The starting design was a 69-residue helical minibinder that lay with its third helix against ribosomal protein S1 from Bacillales (the target sequence may represent a single domain).

Target sequence: MEENVIISALKRSLNEGVMVSVYSSYIEPEKCSVGYIDFITSEHFIMKHVAPDGNYDGYIVRRIEDVFRVDINGEYEKNLELLYNLQKQQHQAFVKNNKTKDLFEETLIFAQKNNLVVTICIDETENQDDIVGFVKNISVQGVTISRVSLNGLVDGETSIFIGHMIRMDCDTADEKKYKLLFSHKKN

Starting design: LNEDVETVEDLMEAVDRLIEENVDAEEMLEFVREKAEEIRENTHEPMLDNYAGLAEGLIRVSAKERAEQ

This is the structural model for those sequences.
């Protein structure tokens, strides 16, 4: 059975250590996420995300089924990789199990261990606001998030099923901003 | 800075020239921000934000290298 062209392209980044541009937003189809693929399952991938200026920009978890274009070895990707390396940027690899794994769960564990802010989407229609905050508790099939408002204020708790997650951002510039504001306002 | 910049390609070419001419980094960063906004308002360039970011990164790396000389 032949592997589909999208999965094959993502695996090139994983296996060759090269930067890729991934297009997966039908709402903003001109926008892409750029970085290194860190892990791939049948349903999801983790990307070590890189900002347009070549700096570390955390990690993203996305559904493979949403991807409609992958660019590799282009002039843009090569130049961004050059900047990443010249600025001595680096990411951590944190998925260690070679069995079938839930990449959202692995990222939640990583975020909890490192006290990182996450942004989680569970609504395919994007009618609900994303859930933003620190990982309080990871349990069987679920997670509790201690929410942080966009202004860095404590905003209660949300409990959700991990299996309902559509995408997650961890420790990108936005999440770092929320954490910074939270830390400043927490006496 | 007196550069005709209408497209992303024009922007990147102008930035390469300004770097080669050792223009002040703050002036180049302001140039990029101004021209990116003009392109956004006048032209549909889907990769504009990506290339504007790349230009800023190139300028910052170039400025750091100058300081180390």
């Amino acid at each position: 059975m032949e592997e589909n062209v999208i999965i094959s392209a993502l695996k090139r980044s994983l296996n060759e250590g090269v930067m890729v541009s991934v297009y997966s937003s039908y709402i903003e189809p001109e926008k892409c996420s750029v970085g290194y693929i860190d892990f791939i399952t049948s349903e999801h991938f983790i990307m070590k995300h890189v900002a347009p200026d070549g700096n570390y920009d955390g990690y993203i978890v996305r559904r493979i089924e949403d991807v409609f274009r992958v660019d590799i070895n282009g002039e843009y990707e090569k130049n961004l990789e050059l900047l990443y390396n010249l600025q001595k940027q680096q990411h951590q690899a944190f998925v260690k199990n070679n069995k079938t794994k839930d990449l959202f769960e692995e990222t939640l564990i990583f975020a909890q261990k490192n006290n990182l802010v996450v942004t989680i989407c569970i609504d395919e229609t994007e009618n609900q606001d994303d859930i933003v905050g620190f990982v309080k508790n990871i349990s069987v099939q679920g997670v509790t998030i201690s929410r942080v408002s966009l202004n860095g204020l404590v905003d209660g708790e949300t409990s959700i099923f991990i299996g309902h997650m559509i995408r997650m951002d961890c420790d990108t510039a936005d999440e770092k901003k929320y954490k910074l504001l939270f830390s400043h306002k927490k006496n | 800075l007196n550069e005709d910049v209408e497209t992303v390609e024009d922007l990147m070419e102008a930035v390469d020239r300004l770097i080669e001419e050792n223009v002040d980094a703050e002036e180049m960063l302001e140039f990029v921000r101004e021209k990116a906004e003009e392109i956004r308002e006048n032209t549909h360039e889907p990769m504009l934000d990506n290339y504007a970011g790349l230009a800023e990164g190139l300028i910052r790396v170039s400025a750091k290298e100058r300081a180390e000389q």

All structures and binding outcomes described here were estimated by computation, and none was measured.

Binder Pro46, in the loop before the third helix, rested against target Glu30, and binder Asp49 formed a salt bridge with target Lys31. The binder's Met47, Asn50 and Tyr51 gathered around target Tyr76, with Asn50 hydrogen-bonded to it. Binder Leu54 sat among the target's Tyr76, Asn79, Leu80 and Leu83 and shared a backbone hydrogen bond with Pro52, in a target loop. Farther along, the binder's Leu58 met target Leu83, and its Val61 met target Leu83, Leu86 and Gln87.

The first variant changed binder glycine 57 to tyrosine and scored far below the starting design. The glycine, in the third helix, had only grazed target Asp53 and Leu83. With tyrosine there, the complex could not be modelled reliably, possibly because the ring had no room between the two chains.

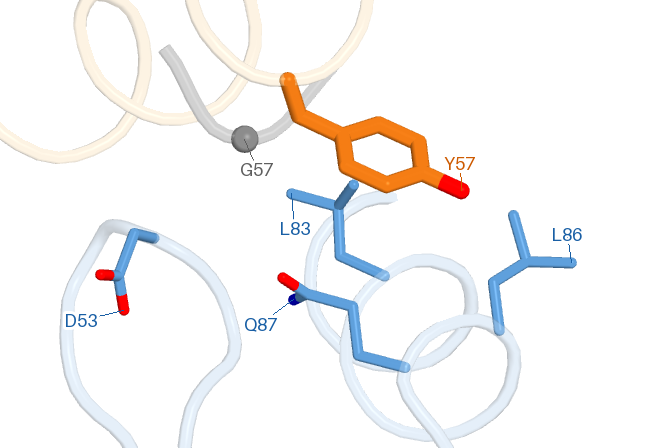
Glycine 57 to tyrosine near target Asp53, Leu83, Leu86 and Gln87, with the old residue in gray, the new in orange and the target's residues in blue. Throughout, dashed lines are the polar contacts of just the one model drawn; a bond that most other predictions lack is treated as absent in the text.

Changing binder aspartate 49 to asparagine left the predicted chance of binding about the same. The neutral amide gave up the salt bridge to target Lys31 and only brushed target Pro52, while binder Val61 lost contact with target Leu86. The salt bridge therefore seemed to contribute little. The edit was not kept.

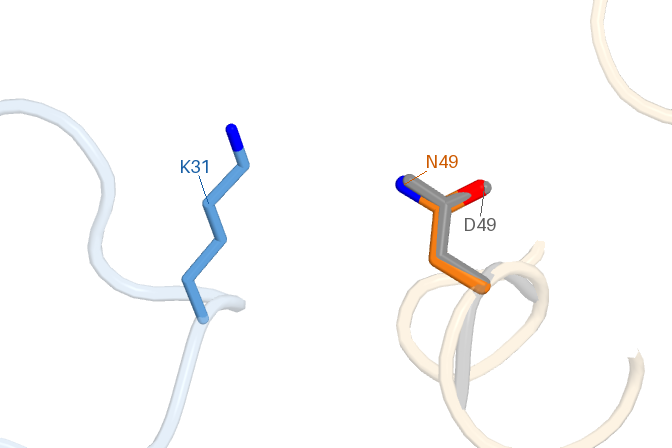
Aspartate 49 to asparagine, shown with target Lys31.

An edit of binder glycine 53 to methionine made the design more likely to bind, by the model. Where glycine had scarcely reached the target loop at Pro52 and Asp53, methionine lay against both residues. Binder Met47 also gained contact with target Cys32, and binder Asn50 with target Pro52. The added packing apparently outweighed the loss of the Lys31 salt bridge and of the hydrogen bonds made by binder Asn50 and Leu54. This variant became the best design so far.

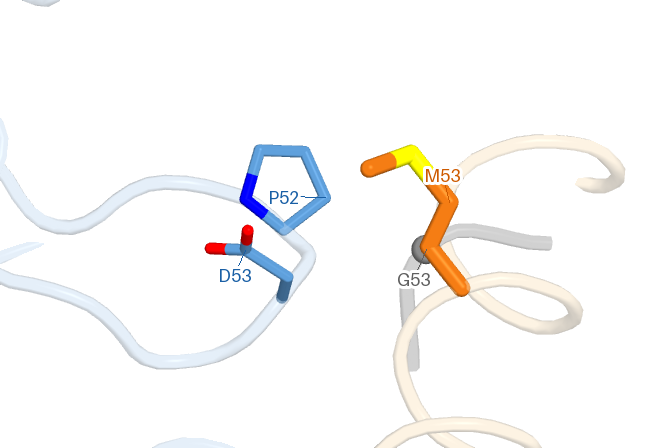
Glycine 53 to methionine beside target Pro52 and Asp53.

On that background, binder leucine 58 to valine scored far below the best design so far. Leucine had rested on target Leu83, which the shorter valine hardly reached, and binder Leu54 lost its contact with the same residue. This hydrophobic patch probably needed leucine's reach, and valine's weaker preference for helices may have added to the cost.

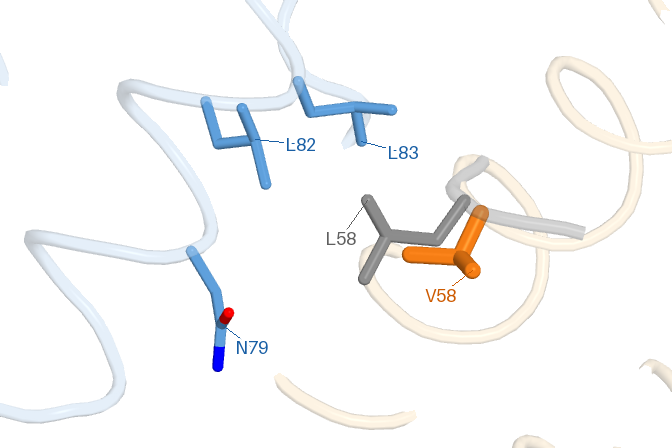
Leucine 58 to valine, with target Asn79, Leu82 and Leu83.

The model judged binding less likely after a change of binder tyrosine 51 to histidine. Both rings lay against target Tyr76, so the contacts did not explain the difference. A smaller, more polar ring may simply have been a poorer partner for that aromatic side chain.

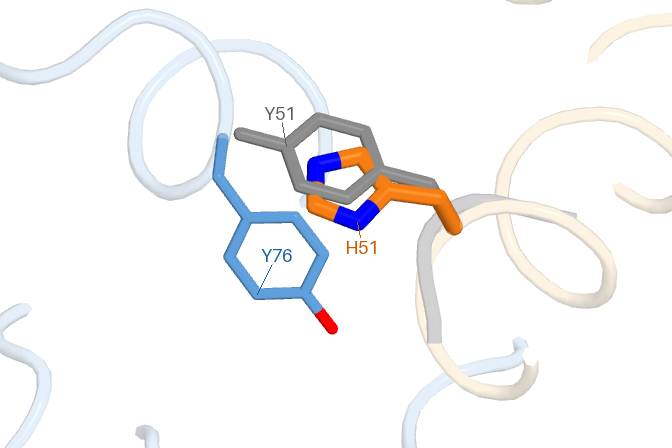
Tyrosine 51 to histidine next to target Tyr76.

In the binder's first helix, methionine 12 to valine made no appreciable difference to the prediction. Either side chain only skimmed target Glu75 and Asn79, although in the variant binder Glu13 came near the similarly charged Glu75. Methionine was retained.

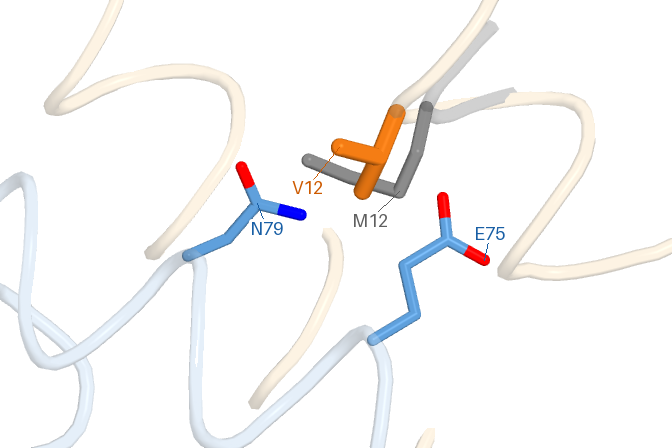
Methionine 12 to valine, with target Glu75 and Asn79.

A variant that changed binder methionine 47 to glycine was far less likely to bind, by the model. Methionine had spanned target Cys32 and Tyr76, and without it no dependable arrangement of the complex emerged. Glycine presumably removed a hydrophobic anchor, and its flexibility may also have loosened the start of the third helix.

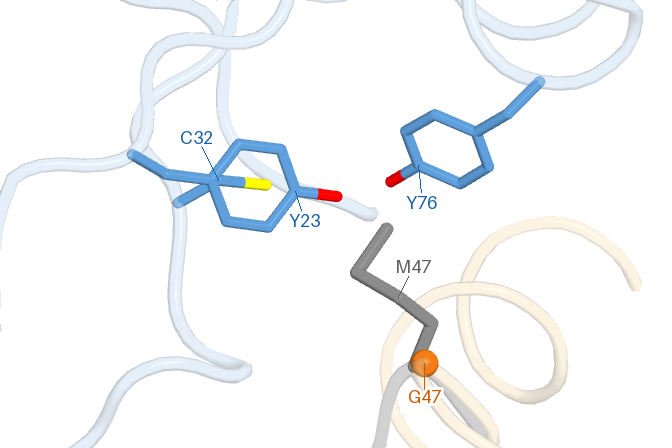
Methionine 47 to glycine among target Tyr23, Cys32 and Tyr76.

Binder glycine 57 to threonine scored far below the best design so far. Threonine pressed against target Asp53 and Leu83, whereas glycine had made only glancing contact with Leu83. More contact was thus no benefit in itself, and the branched side chain may have crowded a place where the helix needed to lie close.

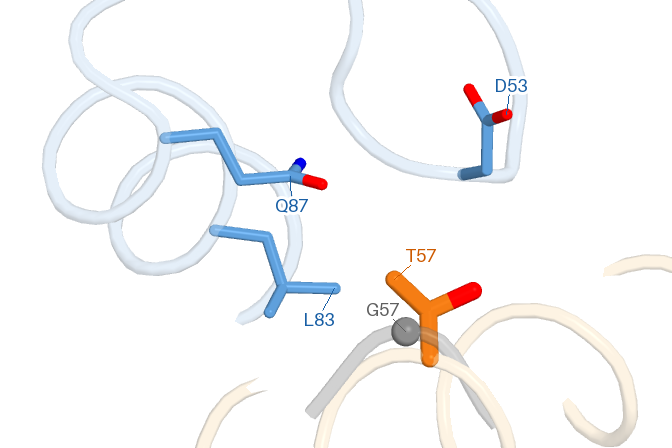
Glycine 57 to threonine, with target Asp53, Leu83 and Gln87.

At the same binder position, glycine 57 to phenylalanine made predicted binding far less likely. The light touch on target Leu83 gave way to a complex that could not be placed with confidence. Since phenylalanine lacks tyrosine's hydroxyl, bulk seemed a likelier cause than polarity.

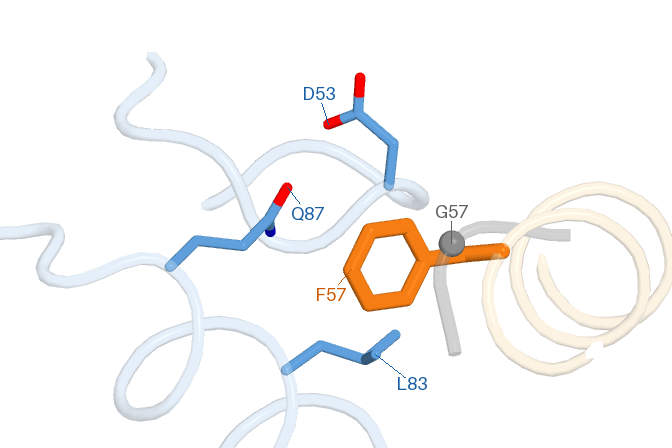
Glycine 57 to phenylalanine, with target Asp53, Leu83 and Gln87.

The variant changing binder leucine 54 to threonine scored above the best design so far. Threonine kept leucine's contacts with target Tyr76, Asn79 and Leu80, though not Leu83. Its hydroxyl formed hydrogen bonds to target Tyr76 and the backbone of target Pro52, and the bond between the two backbones returned. Elsewhere, binder Met12 settled against target Asn79 and binder Leu58 against target Leu82, while binder Met53 left target Asp53 and binder Glu13 approached target Glu75. A small polar side chain plausibly suited this site because it could satisfy nearby polar groups while still packing. The edit was carried forward alongside Met53.

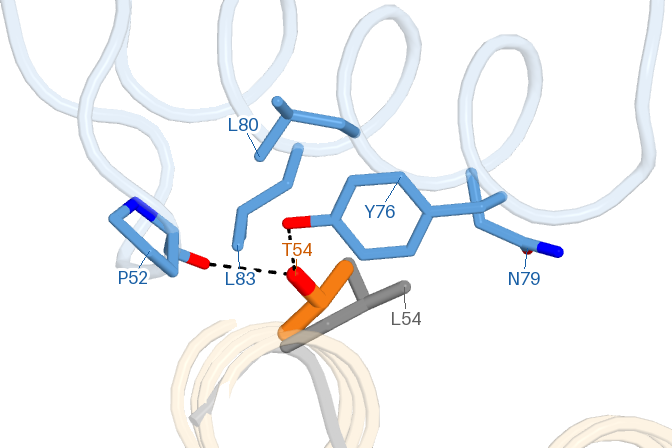
Leucine 54 to threonine among target Pro52, Tyr76, Asn79, Leu80 and Leu83.

Against this new reference, binder asparagine 50 to aspartate left the design far less likely to bind, by the model. Asparagine had contacted target Pro52 and Tyr76, but aspartate kept only Pro52. Binder Met53 regained target Asp53, and the binder's Met12 and Glu13 moved off target Glu75. As asparagine and aspartate are nearly the same size, the likely cost was a negative charge in a partly enclosed site.

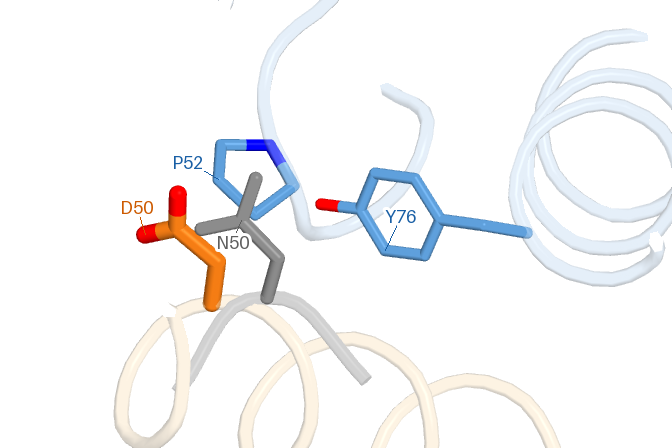
Asparagine 50 to aspartate beside target Pro52 and Tyr76.

Binder glycine 57 to tyrosine, now combined with Met53 and Thr54, scored far below the best design so far. Glycine had still just grazed target Leu83, and tyrosine again yielded no trustworthy complex. The neighbouring edits had apparently opened no space for a ring.

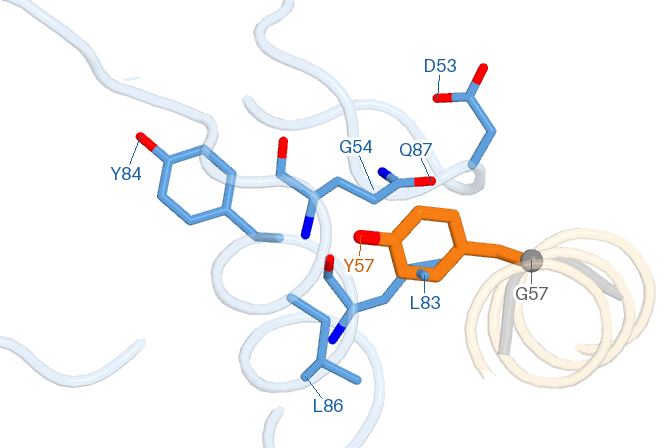
Glycine 57 to tyrosine, with the variant laid onto the earlier design's pose, near target Asp53, Gly54, Leu83, Tyr84, Leu86 and Gln87.

With an edit of binder methionine 47 to glutamine, the model found binding less likely. Glutamine formed a hydrogen bond to the backbone of target Glu30 but lost methionine's packing against target Cys32 and Tyr76. Together with the glycine variant, this suggested that the position needed nonpolar surface as well as length.

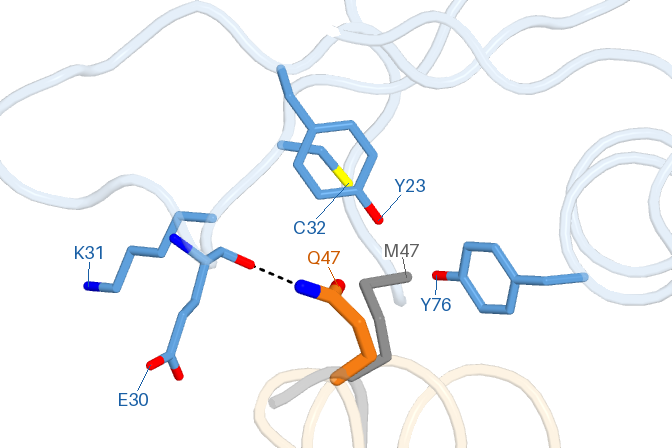
Methionine 47 to glutamine, with target Tyr23, Glu30, Lys31, Cys32 and Tyr76.

Binder methionine 53 to lysine scored about level with the best design so far. Lysine lay against target Pro52 just as methionine had, probably through the hydrocarbon part of its side chain, which implied that covering the proline did not require methionine specifically. Met53 stayed in place.

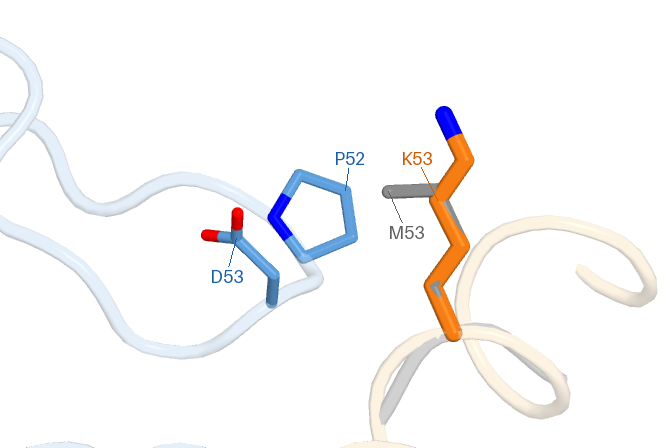
Methionine 53 to lysine beside target Pro52 and Asp53.

Changing aspartate 16 to glutamate, in the binder's first helix, left the modelled likelihood of binding essentially unchanged. Aspartate had made no consistent contact with the target. The longer glutamate reached target Asn79 with a hydrogen bond but also neared the negative charge of target Glu75, and the two effects may have cancelled. The edit was not adopted.

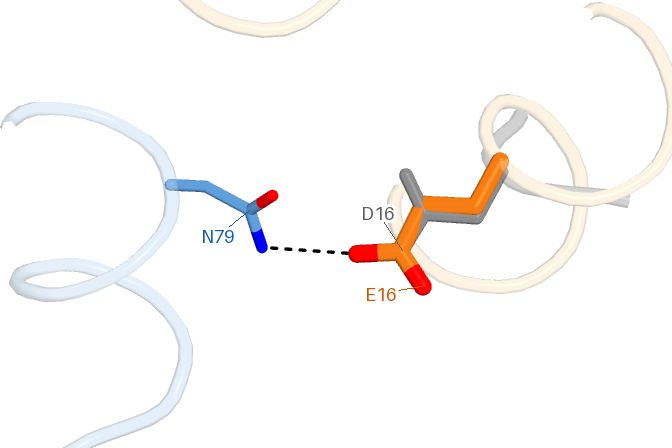
Aspartate 16 to glutamate, shown with target Asn79.

The best design overall carried two edits, glycine 53 to methionine and leucine 54 to threonine. It scored far above the starting design, and its interface was predicted with confidence.

Final design: LNEDVETVEDLMEAVDRLIEENVDAEEMLEFVREKAEEIRENTHEPMLDNYAMTAEGLIRVSAKERAEQ

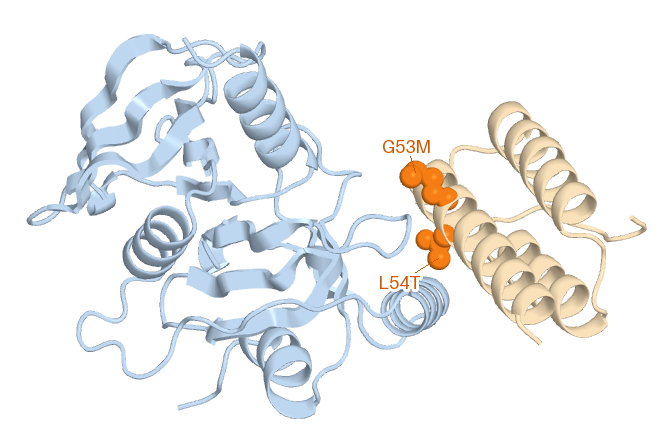
The whole final complex, with the target in pale blue, the binder in pale orange and the side chains that differ from the start as orange spheres.

For this target, the predictions favored an interface carried by the binder's third helix. Around target Tyr76, they preferred a long nonpolar side chain at binder position 47, neutral asparagine over aspartate at 50, and tyrosine over histidine at 51. Toward target Pro52, they favored a side chain at binder position 53 long enough to cover the ring, whether methionine or lysine, and at 54 a threonine able both to pack and to form hydrogen bonds. Near target Leu83, they favored glycine at binder position 57 and the reach of leucine at 58. The binder's His44 and Pro46 met target Glu30 at one end of the interface and its Val61 met target Leu83, Leu86 and Gln87 at the other, but these positions were never varied. The edits at binder positions 12, 16 and 49 mattered little. The changes to avoid, by the same predictions, were added bulk at 57, a negative charge at 50, a shorter branched side chain at 58 and the loss of hydrophobic packing at 47.